# A minibinder for the β-strand face of an Alsobacter nitrate reductase

The target is a nitrate reductase from Alsobacter, and the sequence used here may be a single domain of it. The site is a set of β-strands with exposed hydrophobic side chains, bordered by a helix and by loops rich in charged residues.

Target sequence: MLDRFRAPRPDPEDVARVKAWAAGALGLGEDDQITVNEIACTDPACPGLETVILVMRAGEKTRAVKIAGSLVALTRPLVEKAVQEQCS

The binder is a 94-residue miniprotein with five helices.

Starting design: SVAAIRRELRKLMKRLQRNGFDKILASDLQSKDPKIRRRARRLFRRIARIVRRALKRLAKRFGPKELQEAIADAQGGIFEVFQALLQAAQQQQQ

Predicted starting complex, target first:
Amino acid sequence: MLDRFRAPRPDPEDVARVKAWAAGALGLGEDDQITVNEIACTDPACPGLETVILVMRAGEKTRAVKIAGSLVALTRPLVEKAVQEQCS
Amino acid sequence: SVAAIRRELRKLMKRLQRNGFDKILASDLQSKDPKIRRRARRLFRRIARIVRRALKRLAKRFGPKELQEAIADAQGGIFEVFQALLQAAQQQQQ
């Protein structure tokens, strides 16, 4: 039986894709680190899930980019805009 | 020093990613499917052990006050994400 009735969940390719979009938009190199995590929103005005992208350049303060929504709902333009606006 | 602590946090992030930190989803921790929920909570417990051991080592090396200053300097970094996931893991235990 197909699993078509299960809710969509991120897989490793979804994580890698979001990382690649963010790293490309920021021009990150090999010595930089990025992680992508789906968490529950901490803001009372946000009743659902939030994606947090952590960007760690060597010798720099860790930057956190927050995007409303589940990881599977993110698109390339949304991710690129968010990291460019929040990592300056 | 802040530079030394930032270097240690980069090492911690690398270790967390190797151990599946970005594969822990808040939605899975709260899933109504017990197989999904149990798998996610098992992975979270592994991550939590790594984080707690790293914090203990950092506190010994840098002292509690210097460590607290470095966490504040990180603003929404690894520890904020970890705490959000911890809250998601604990919501079913009220």
């Amino acid at each position: 039986m197909l699993d078509r009735f299960r809710a969509p969940r991120p897989d490793p390719e979804d994580v890698a894709r979001v990382k690649a979009w963010a790293a490309g938009a920021l021009g990150l190199g090999e010595d930089d680190q990025i992680t992508v995590n789906e968490i529950a929103c901490t803001d009372p005005a946000c009743p659902g899930l939030e994606t947090v992208i952590l960007v760690m350049r060597a010798g720099e303060k860790t930057r956190a980019v927050k995007i409303a929504g589940s990881l599977v709902a993110l698109t390339r333009p949304l991710v690129e805009k968010a990291v460019q606006e929040q990592c300056s | 020093s802040v530079a030394a602590i930032r270097r240690e946090l980069r090492k911690l992030m690398k270790r967390l990613q190797r151990n599946g930190f970005d594969k822990i989803l808040a939605s899975d921790l709260q899933s109504k499917d017990p197989k999904i929920r149990r798998r996610a909570r098992r992975l979270f417990r592994r991550i939590a052990r790594i984080v707690r051991r790293a914090l203990k080592r950092l506190a010994k090396r840098f002292g509690p006050k210097e460590l607290q200053e470095a966490i504040a300097d990180a603003q929404g970094g690894i520890f904020e994400v970890f705490q959000a996931l911890l809250q998601a893991a604990q919501q079913q235990q009220q």

All structures and outcomes here are model predictions, untested by experiment. Each mutant is made from the best design so far and compared with it, and every swap is in the binder.

## Helix 5 and the central strands

The first mutant changes L to F at position 9 and V to A at position 81. It ranks far lower than the starting design. V81, on helix 5, normally rests against target N37, V52 and L54, while L9, on helix 1, only grazes target M56. The mutant cannot be placed reliably on the target. Alanine may be too small to cover the V81 patch, though the two swaps are not separated.

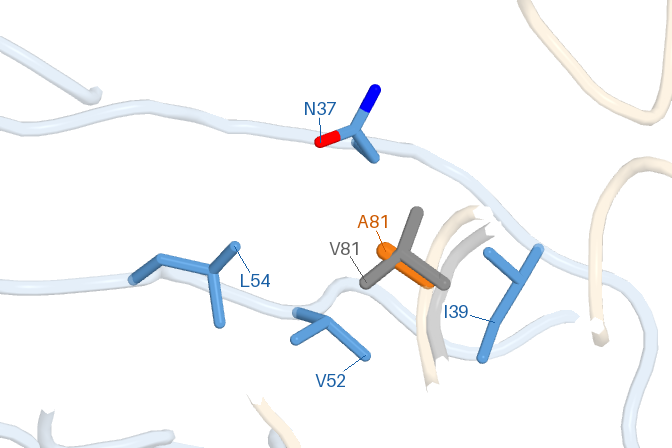
V to A at position 81, with the old side chain in gray, the new one in orange, and target N37, I39, V52 and L54 in blue. Throughout, dashed lines are the polar contacts of just the one model drawn; the discussion ignores those that don't recur across predictions.

Pairing V to A at position 81 with L to A at position 43 also ranks far lower. Again no dependable binding arrangement emerges. L43, on helix 3, has no consistent target contact, so any cost there probably comes through the binder's fold. The shared swap strengthens the suspicion that position 81 needs hydrophobic bulk.

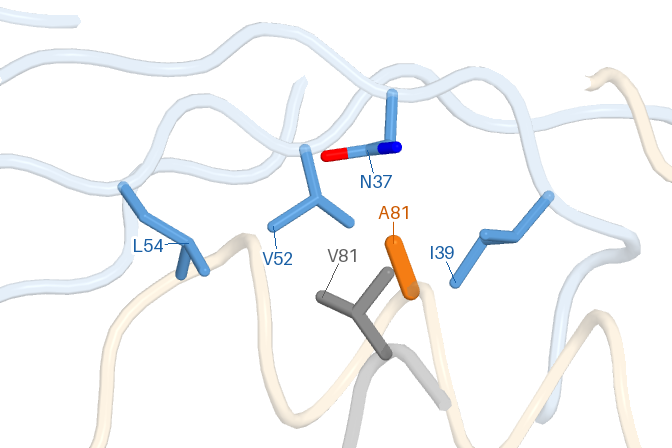
V to A at position 81, overlaid on the earlier pose beside target N37, I39, V52 and L54.

The next mutant combines F to L at position 21, I to R at position 36, I to T at position 78 and E to A at position 80. It ranks far lower, and its placement is uncertain. In the starting design, the F21 backbone hydrogen-bonds to target N37, I36 leans on target R9, I78 brushes target L54, and E80 forms a salt bridge with target K66. Alanine cannot keep that bridge, and arginine may repel target R9, so there are several plausible causes.

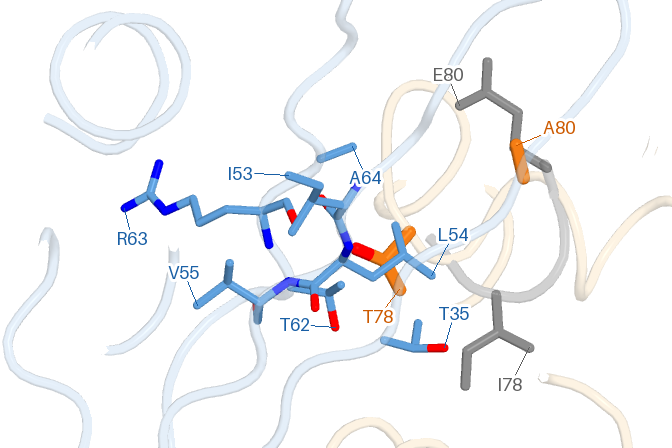
E to A at position 80 and I to T at position 78, overlaid on the earlier pose near target T35, L54, T62 and A64.

## Helix 1 and the loop that follows it

With K to R at position 14 and F to N at position 21, the design ranks far lower. K14 only skims target Q33, and arginine preserves its charge. The loop residue F21 bonds to target N37 through its backbone, which asparagine could in principle do too. The ring may help shape the loop, but with no trustworthy model of the new complex, the contacts leave the drop unexplained.

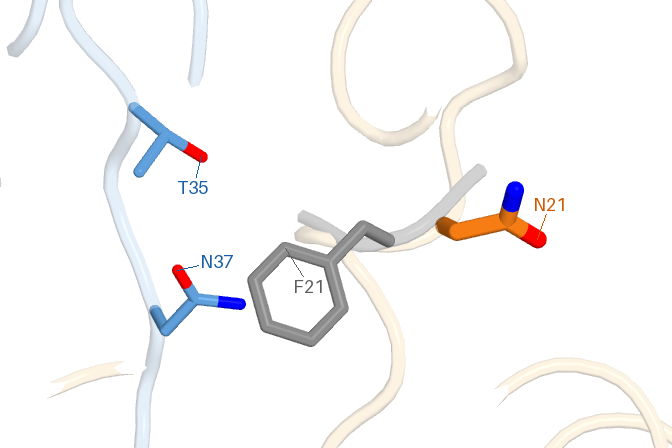
F to N at position 21, overlaid on the earlier pose beside target T35 and N37.

Another mutant carries L to Y at position 9, I to L at position 24, D to S at position 73 and G to S at position 76. Its rank is far lower, and it finds no clear seat on the target. All four original residues make only marginal contact: L9 with target M56, I24 with E38, D73 with K61, and G76 with L54 and A64. Such light contacts explain little, though the larger side chains at 9 and 76 could cause crowding.

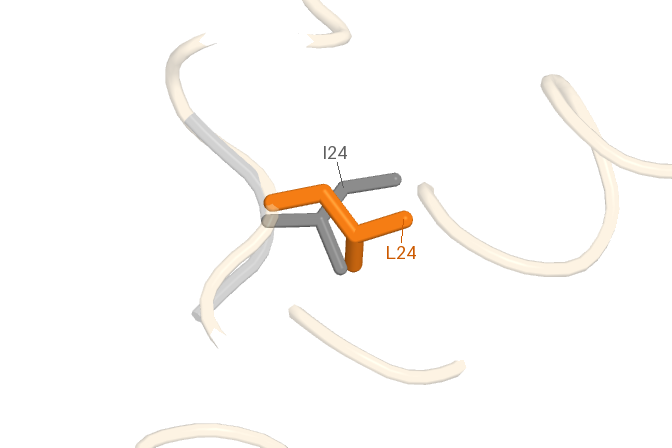
I to L at position 24, overlaid on the earlier pose, with no target residue near enough to draw.

Changing R to K at position 6, R to T at position 10, F to K at position 21 and L to F at position 85 gives a far lower rank. In the starting design, R6 lies along target E60 and K61, while R10 hydrogen-bonds to the target D31 backbone and covers M56 and A58. Threonine is probably too short to do the same. The mutant, whose docking is unresolved, also loses the F21 ring and enlarges the residue facing target I39, so the blame cannot be assigned.

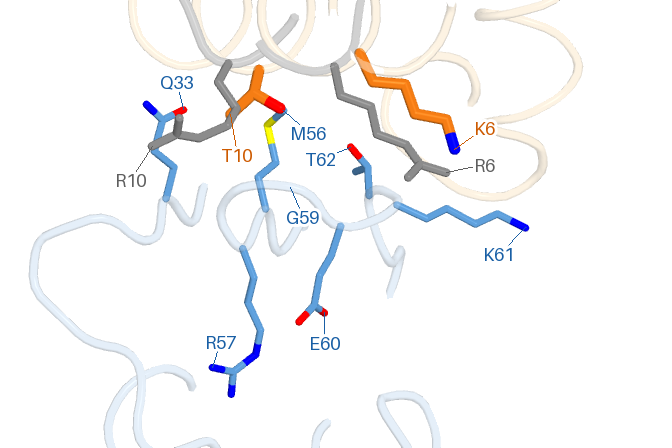
R to T at position 10 and R to K at position 6, overlaid on the earlier pose near target Q33, M56, E60 and K61.

## The loop and helices across the strand face

The next swaps are D to Q at position 22, D to E at position 73, Q to P at position 75 and V to I at position 81. Together they rank far lower, with no reliable complex predicted. D22 sits against target V15 and forms a salt bridge with K19, which neutral glutamine cannot retain. Q75 makes only glancing contacts, but proline there could distort helix 4. Either effect might mask the milder swaps at 73 and 81, which each add one carbon.

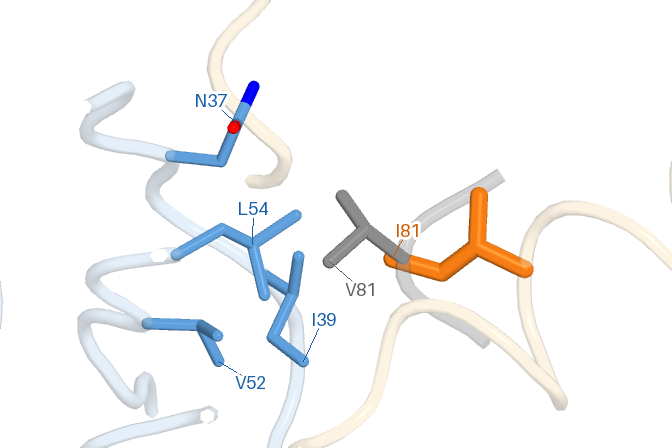
V to I at position 81, overlaid on the earlier pose among target N37, I39, V52 and L54.

A mutant with L to W at position 25 and V to Q at position 81 ranks far lower. L25 fits against target P10 and E38, where tryptophan may be too bulky. Glutamine at 81 would bring a polar amide to the hydrophobic target residues V52 and L54. Both explanations rest on the old contacts, since the mutant's own position is uncertain.

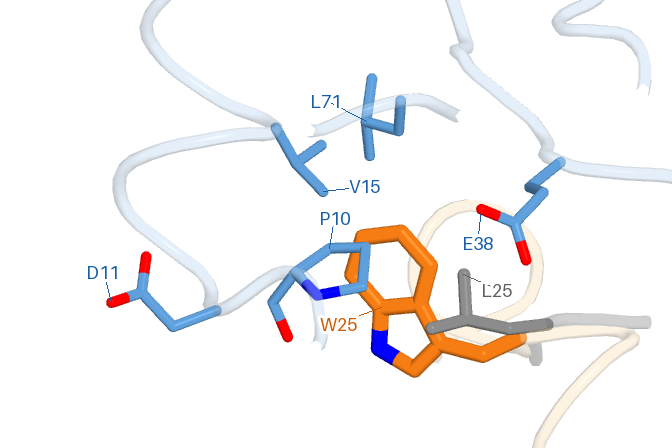
L to W at position 25, overlaid on the earlier pose near target P10, V15 and E38.

The next mutant combines M to L at position 13, Q to N at position 17, D to E at position 73 and L to H at position 85. It ranks far higher and becomes the best design so far, with all four swaps carried forward.

On helix 1, L13 keeps methionine's contacts with target T35 and M56 and adds Q33. Where Q17 simply rests on target T35, the shorter N17 hydrogen-bonds to it and to the I34 backbone, suggesting that its amide sits at a better distance from the strand. The longer E73 makes fuller contact with target K61, and H85 takes over leucine's contact with target I39. Elsewhere, binder L9 and I78 close in on target M56, while the F21 bond to target N37 and the I36 contact with target R9 disappear. The new hydrogen bonds are an attractive explanation, but no swap is tested alone.

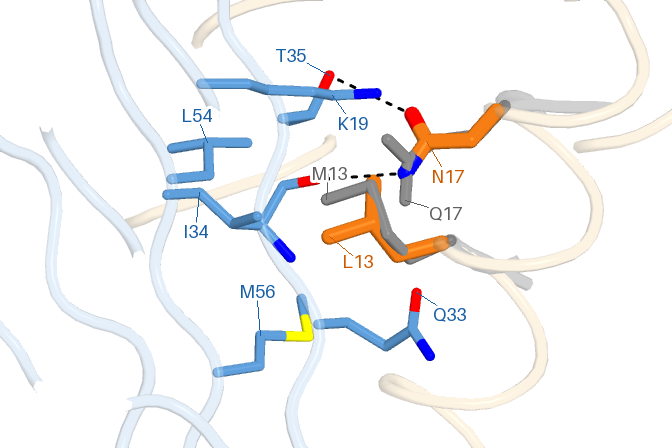
M to L at position 13 and Q to N at position 17, with target Q33, I34, T35 and M56.

## Around the target's 57–62 loop and the opposite rim

Swapping L to Y at position 9 and G to F at position 77 leaves the design ranked far lower. Y9 still meets target M56, and F77, in the loop before helix 5, spreads over target L54, T62 and A64, where glycine offers very little. However, R10 loses its bond to the target D31 backbone, L13 leaves target Q33, and V81 leaves target L54. The added rings seem to gain contact by displacing residues that already fit.

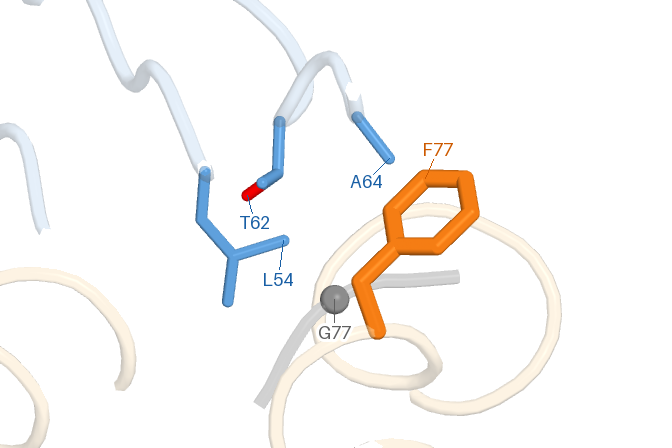
G to F at position 77, beside target L54, T62 and A64.

R to H at position 10, A to I at position 26, E to Y at position 73 and A to Y at position 84 together rank far lower. No convincing complex is predicted. In the best design so far, A26 on helix 2 forms a backbone-to-backbone hydrogen bond with target E38, and both A26 and A84 sit against target I39. Larger residues might prevent this close approach. Histidine also lacks arginine's reach toward target D31.

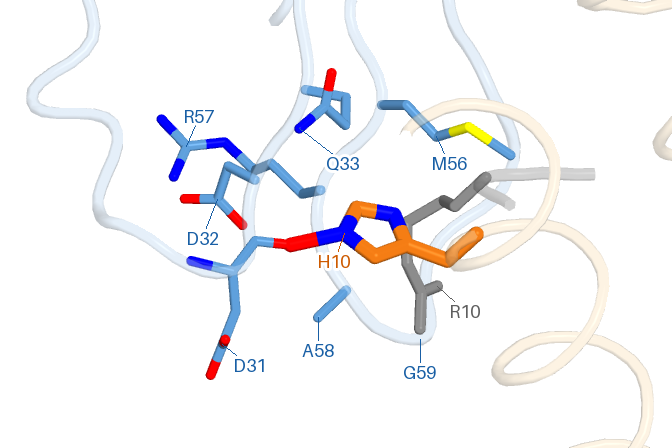
R to H at position 10, near target D31, Q33, M56 and A58.

With D to L at position 22 and E to A at position 73, the rank is far lower. Each swap removes an acid next to a target lysine: D22 pairs with K19, and E73 lies against K61. The mutant has no well-defined placement, which suggests that one or both of these rim contacts help orient the binder.

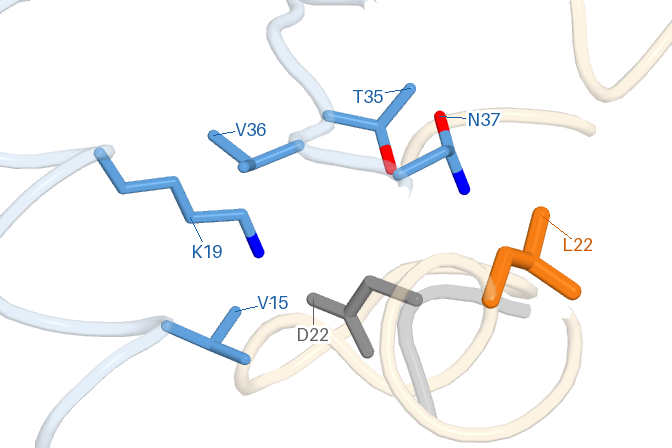
D to L at position 22, overlaid on the earlier pose near target V15 and K19.

The next mutant has A to L at position 26, S to F at position 27, E to Y at position 73 and H to Y at position 85. It ranks far lower. New contacts do form: F27 with target A7, R9 and P10, Y73 with target M56, and a hydrogen bond from Y85 to target N37 in place of the I39 contact. But positions 26 and 27 both lose their hydrogen bonds to target E38, and L25 leaves it too. Binder N17 also loses its bond to target T35, and R6 its contact with target K61. Extra bulk appears to be a poor exchange for well-placed polar contacts.

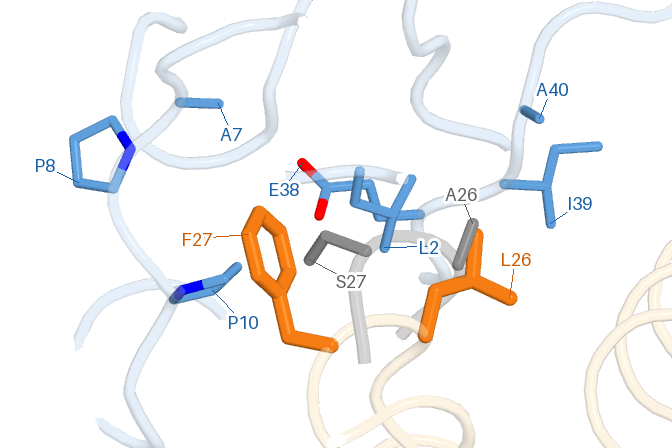
S to F at position 27 and A to L at position 26, near target A7, P10, E38 and I39.

Combining R to Q at position 6 with V to A at position 81 ranks far lower, and the binding geometry is unresolved. R6 now hydrogen-bonds to the target G59 backbone as well as lying along E60 and K61, a role that shorter, neutral glutamine may not fill. Alanine at 81 has now fared badly with three different partners, consistent with a gap left over target V52 and L54.

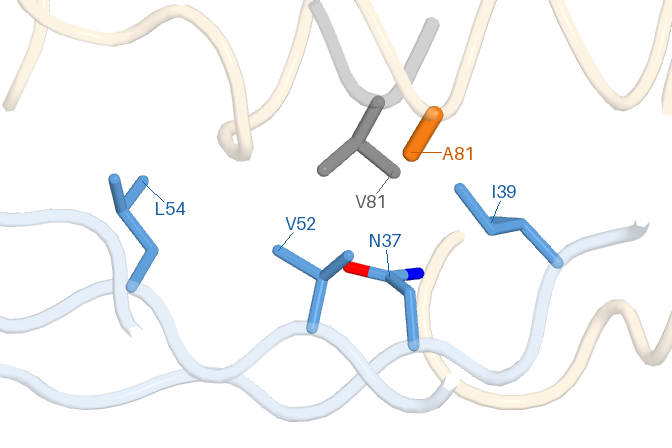
V to A at position 81, facing target N37, I39, V52 and L54.

## The target's helix and the neighbouring strands

A mutant with D to K at position 22 and L to M at position 25 ranks far lower. Its placement is too uncertain to show new contacts. Lysine would turn the salt bridge with target K19 into a meeting of like charges. That seems a likelier cause than methionine replacing leucine against target P10 and E38, though the swaps come together.

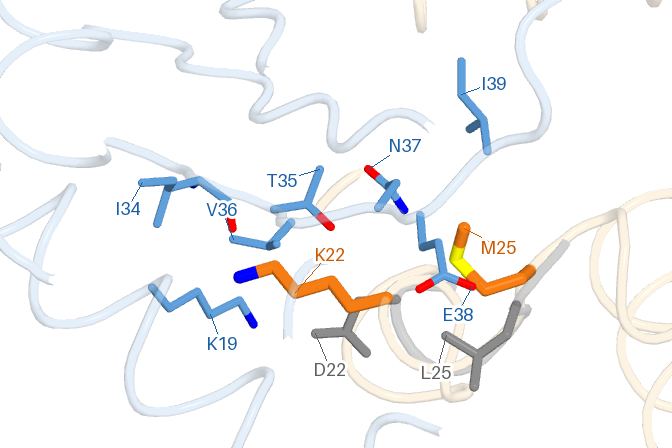
D to K at position 22 and L to M at position 25, overlaid on the earlier pose near target K19, N37 and E38.

Changing D to N at position 22 and Q to F at position 87 gives a lower rank. The binder adopts a different pose. N22 leaves target V15 and K19 and only brushes target R6, while F87 on helix 5 settles on target L54 and T62, replacing glutamine's faint contact with T42. Asparagine keeps aspartate's shape without its charge, hinting that the charge matters, but the new ring could also drive the shift.

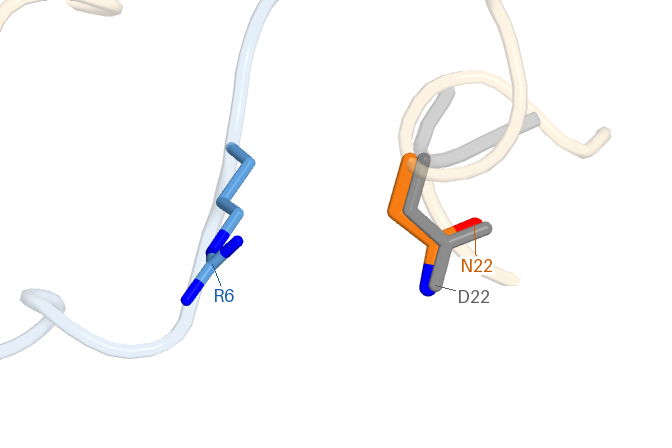
D to N at position 22 near target R6, with the old binder overlaid on the new pose.

A mutant with A to Q at position 3 and V to I at position 81 ranks higher. It becomes the best design so far, and both swaps are kept. A3 has no lasting target contact, whereas Q3 reaches from the start of helix 1 to touch target G59 and hydrogen-bond to its backbone. I81 meets the same target residues as valine, N37, V52 and L54, and its extra carbon may fill the space more completely. Binder F21 also regains its backbone bond to target N37 and rests against it. The credit cannot be divided, but isoleucine now looks an unlikely cause of the drop in the earlier mutant that contains it.

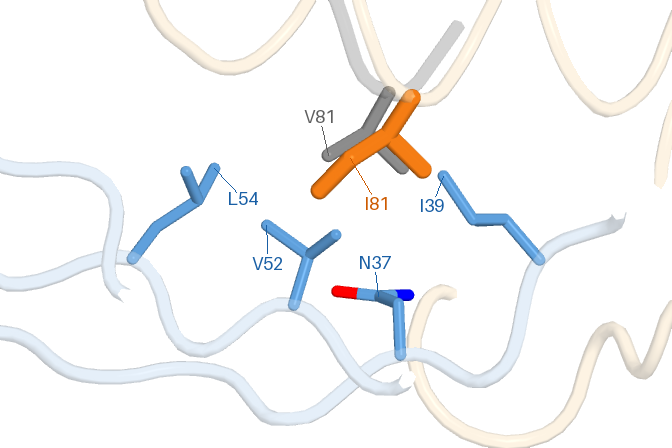
V to I at position 81, facing target N37, I39, V52 and L54.

With L to T at position 25 and V to Y at position 51, the rank is essentially unchanged, and neither swap is kept. T25 touches target P10 and E38 as leucine does, and position 51 on helix 3 has no regular target contact in either form. The A26 and S27 backbones gain hydrogen bonds to target E38, and I36 returns to target R9, without evident benefit. Position 25 appears to tolerate a smaller, more polar residue.

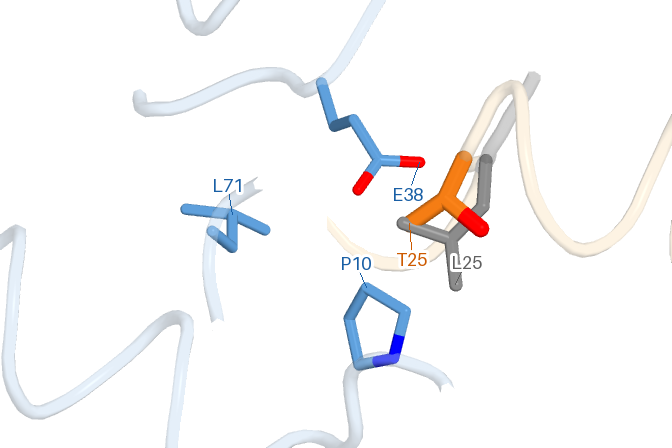
L to T at position 25, beside target P10, E38 and L71.

The next mutant combines R to F at position 6, D to T at position 22, I to A at position 36 and E to A at position 73. It ranks far lower and cannot be docked with any certainty. I36 makes no consistent target contact in the best design so far. The other three swaps remove the groups behind the R6 bond to target G59, the D22 salt bridge with target K19, and a bond that E73 now makes to the target T62 backbone. Losing polar anchors on both rims plausibly explains the drop.

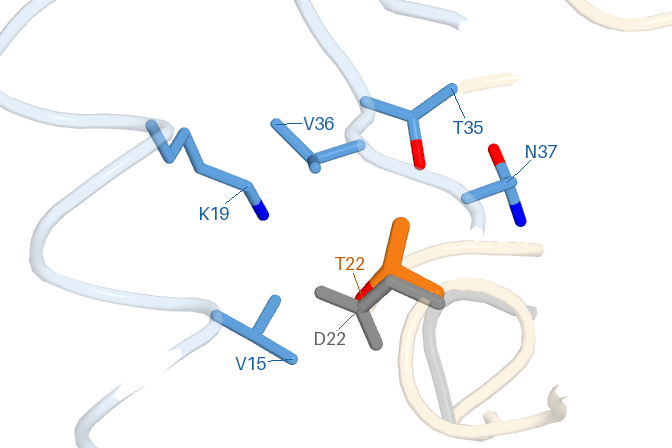
D to T at position 22, overlaid on the earlier pose near target V15 and K19.

## The whole interface

The best design overall carries A to Q at position 3, M to L at position 13, Q to N at position 17, D to E at position 73, V to I at position 81 and L to H at position 85. It ranks far higher than the starting design, and its interface is predicted with confidence.

Final design: SVQAIRRELRKLLKRLNRNGFDKILASDLQSKDPKIRRRARRLFRRIARIVRRALKRLAKRFGPKELQEAIAEAQGGIFEIFQAHLQAAQQQQQ

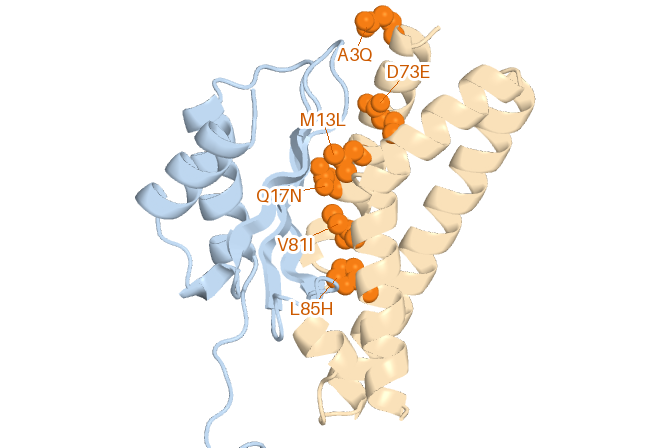
The final complex, with the target in pale blue, the binder in pale orange, and side chains that differ from the start as orange spheres.

The predictions favor medium-sized hydrophobic side chains over the target's strands: I81 against V52 and L54, and L9, L13 and I78 around M56. Binder A84 and H85 cover target I39, and F21 lies on target T35 and N37.

Around this centre they favor polar groups of the right length. N17 bonds to target I34 and T35, Q3 and R6 to the target G59 backbone, R10 to the D31 backbone, and E73 to the T62 backbone. Acids at binder positions 22 and 80 suit target K19 and K66, and small residues at 26 and 27 appear to let helix 2 hydrogen-bond to target E38.

The predictions disfavor mutants that remove the charge at 22, put alanine or glutamine at 81, replace F21 or the arginines at 6 and 10, or add bulk at 9, 26, 27 or 77. Since every mutant carries several swaps, these preferences are inferences. In general, the higher-ranking designs refine the fit and add hydrogen bonds to the target's backbone, while large side chains that gain contact at the cost of such bonds rank lower.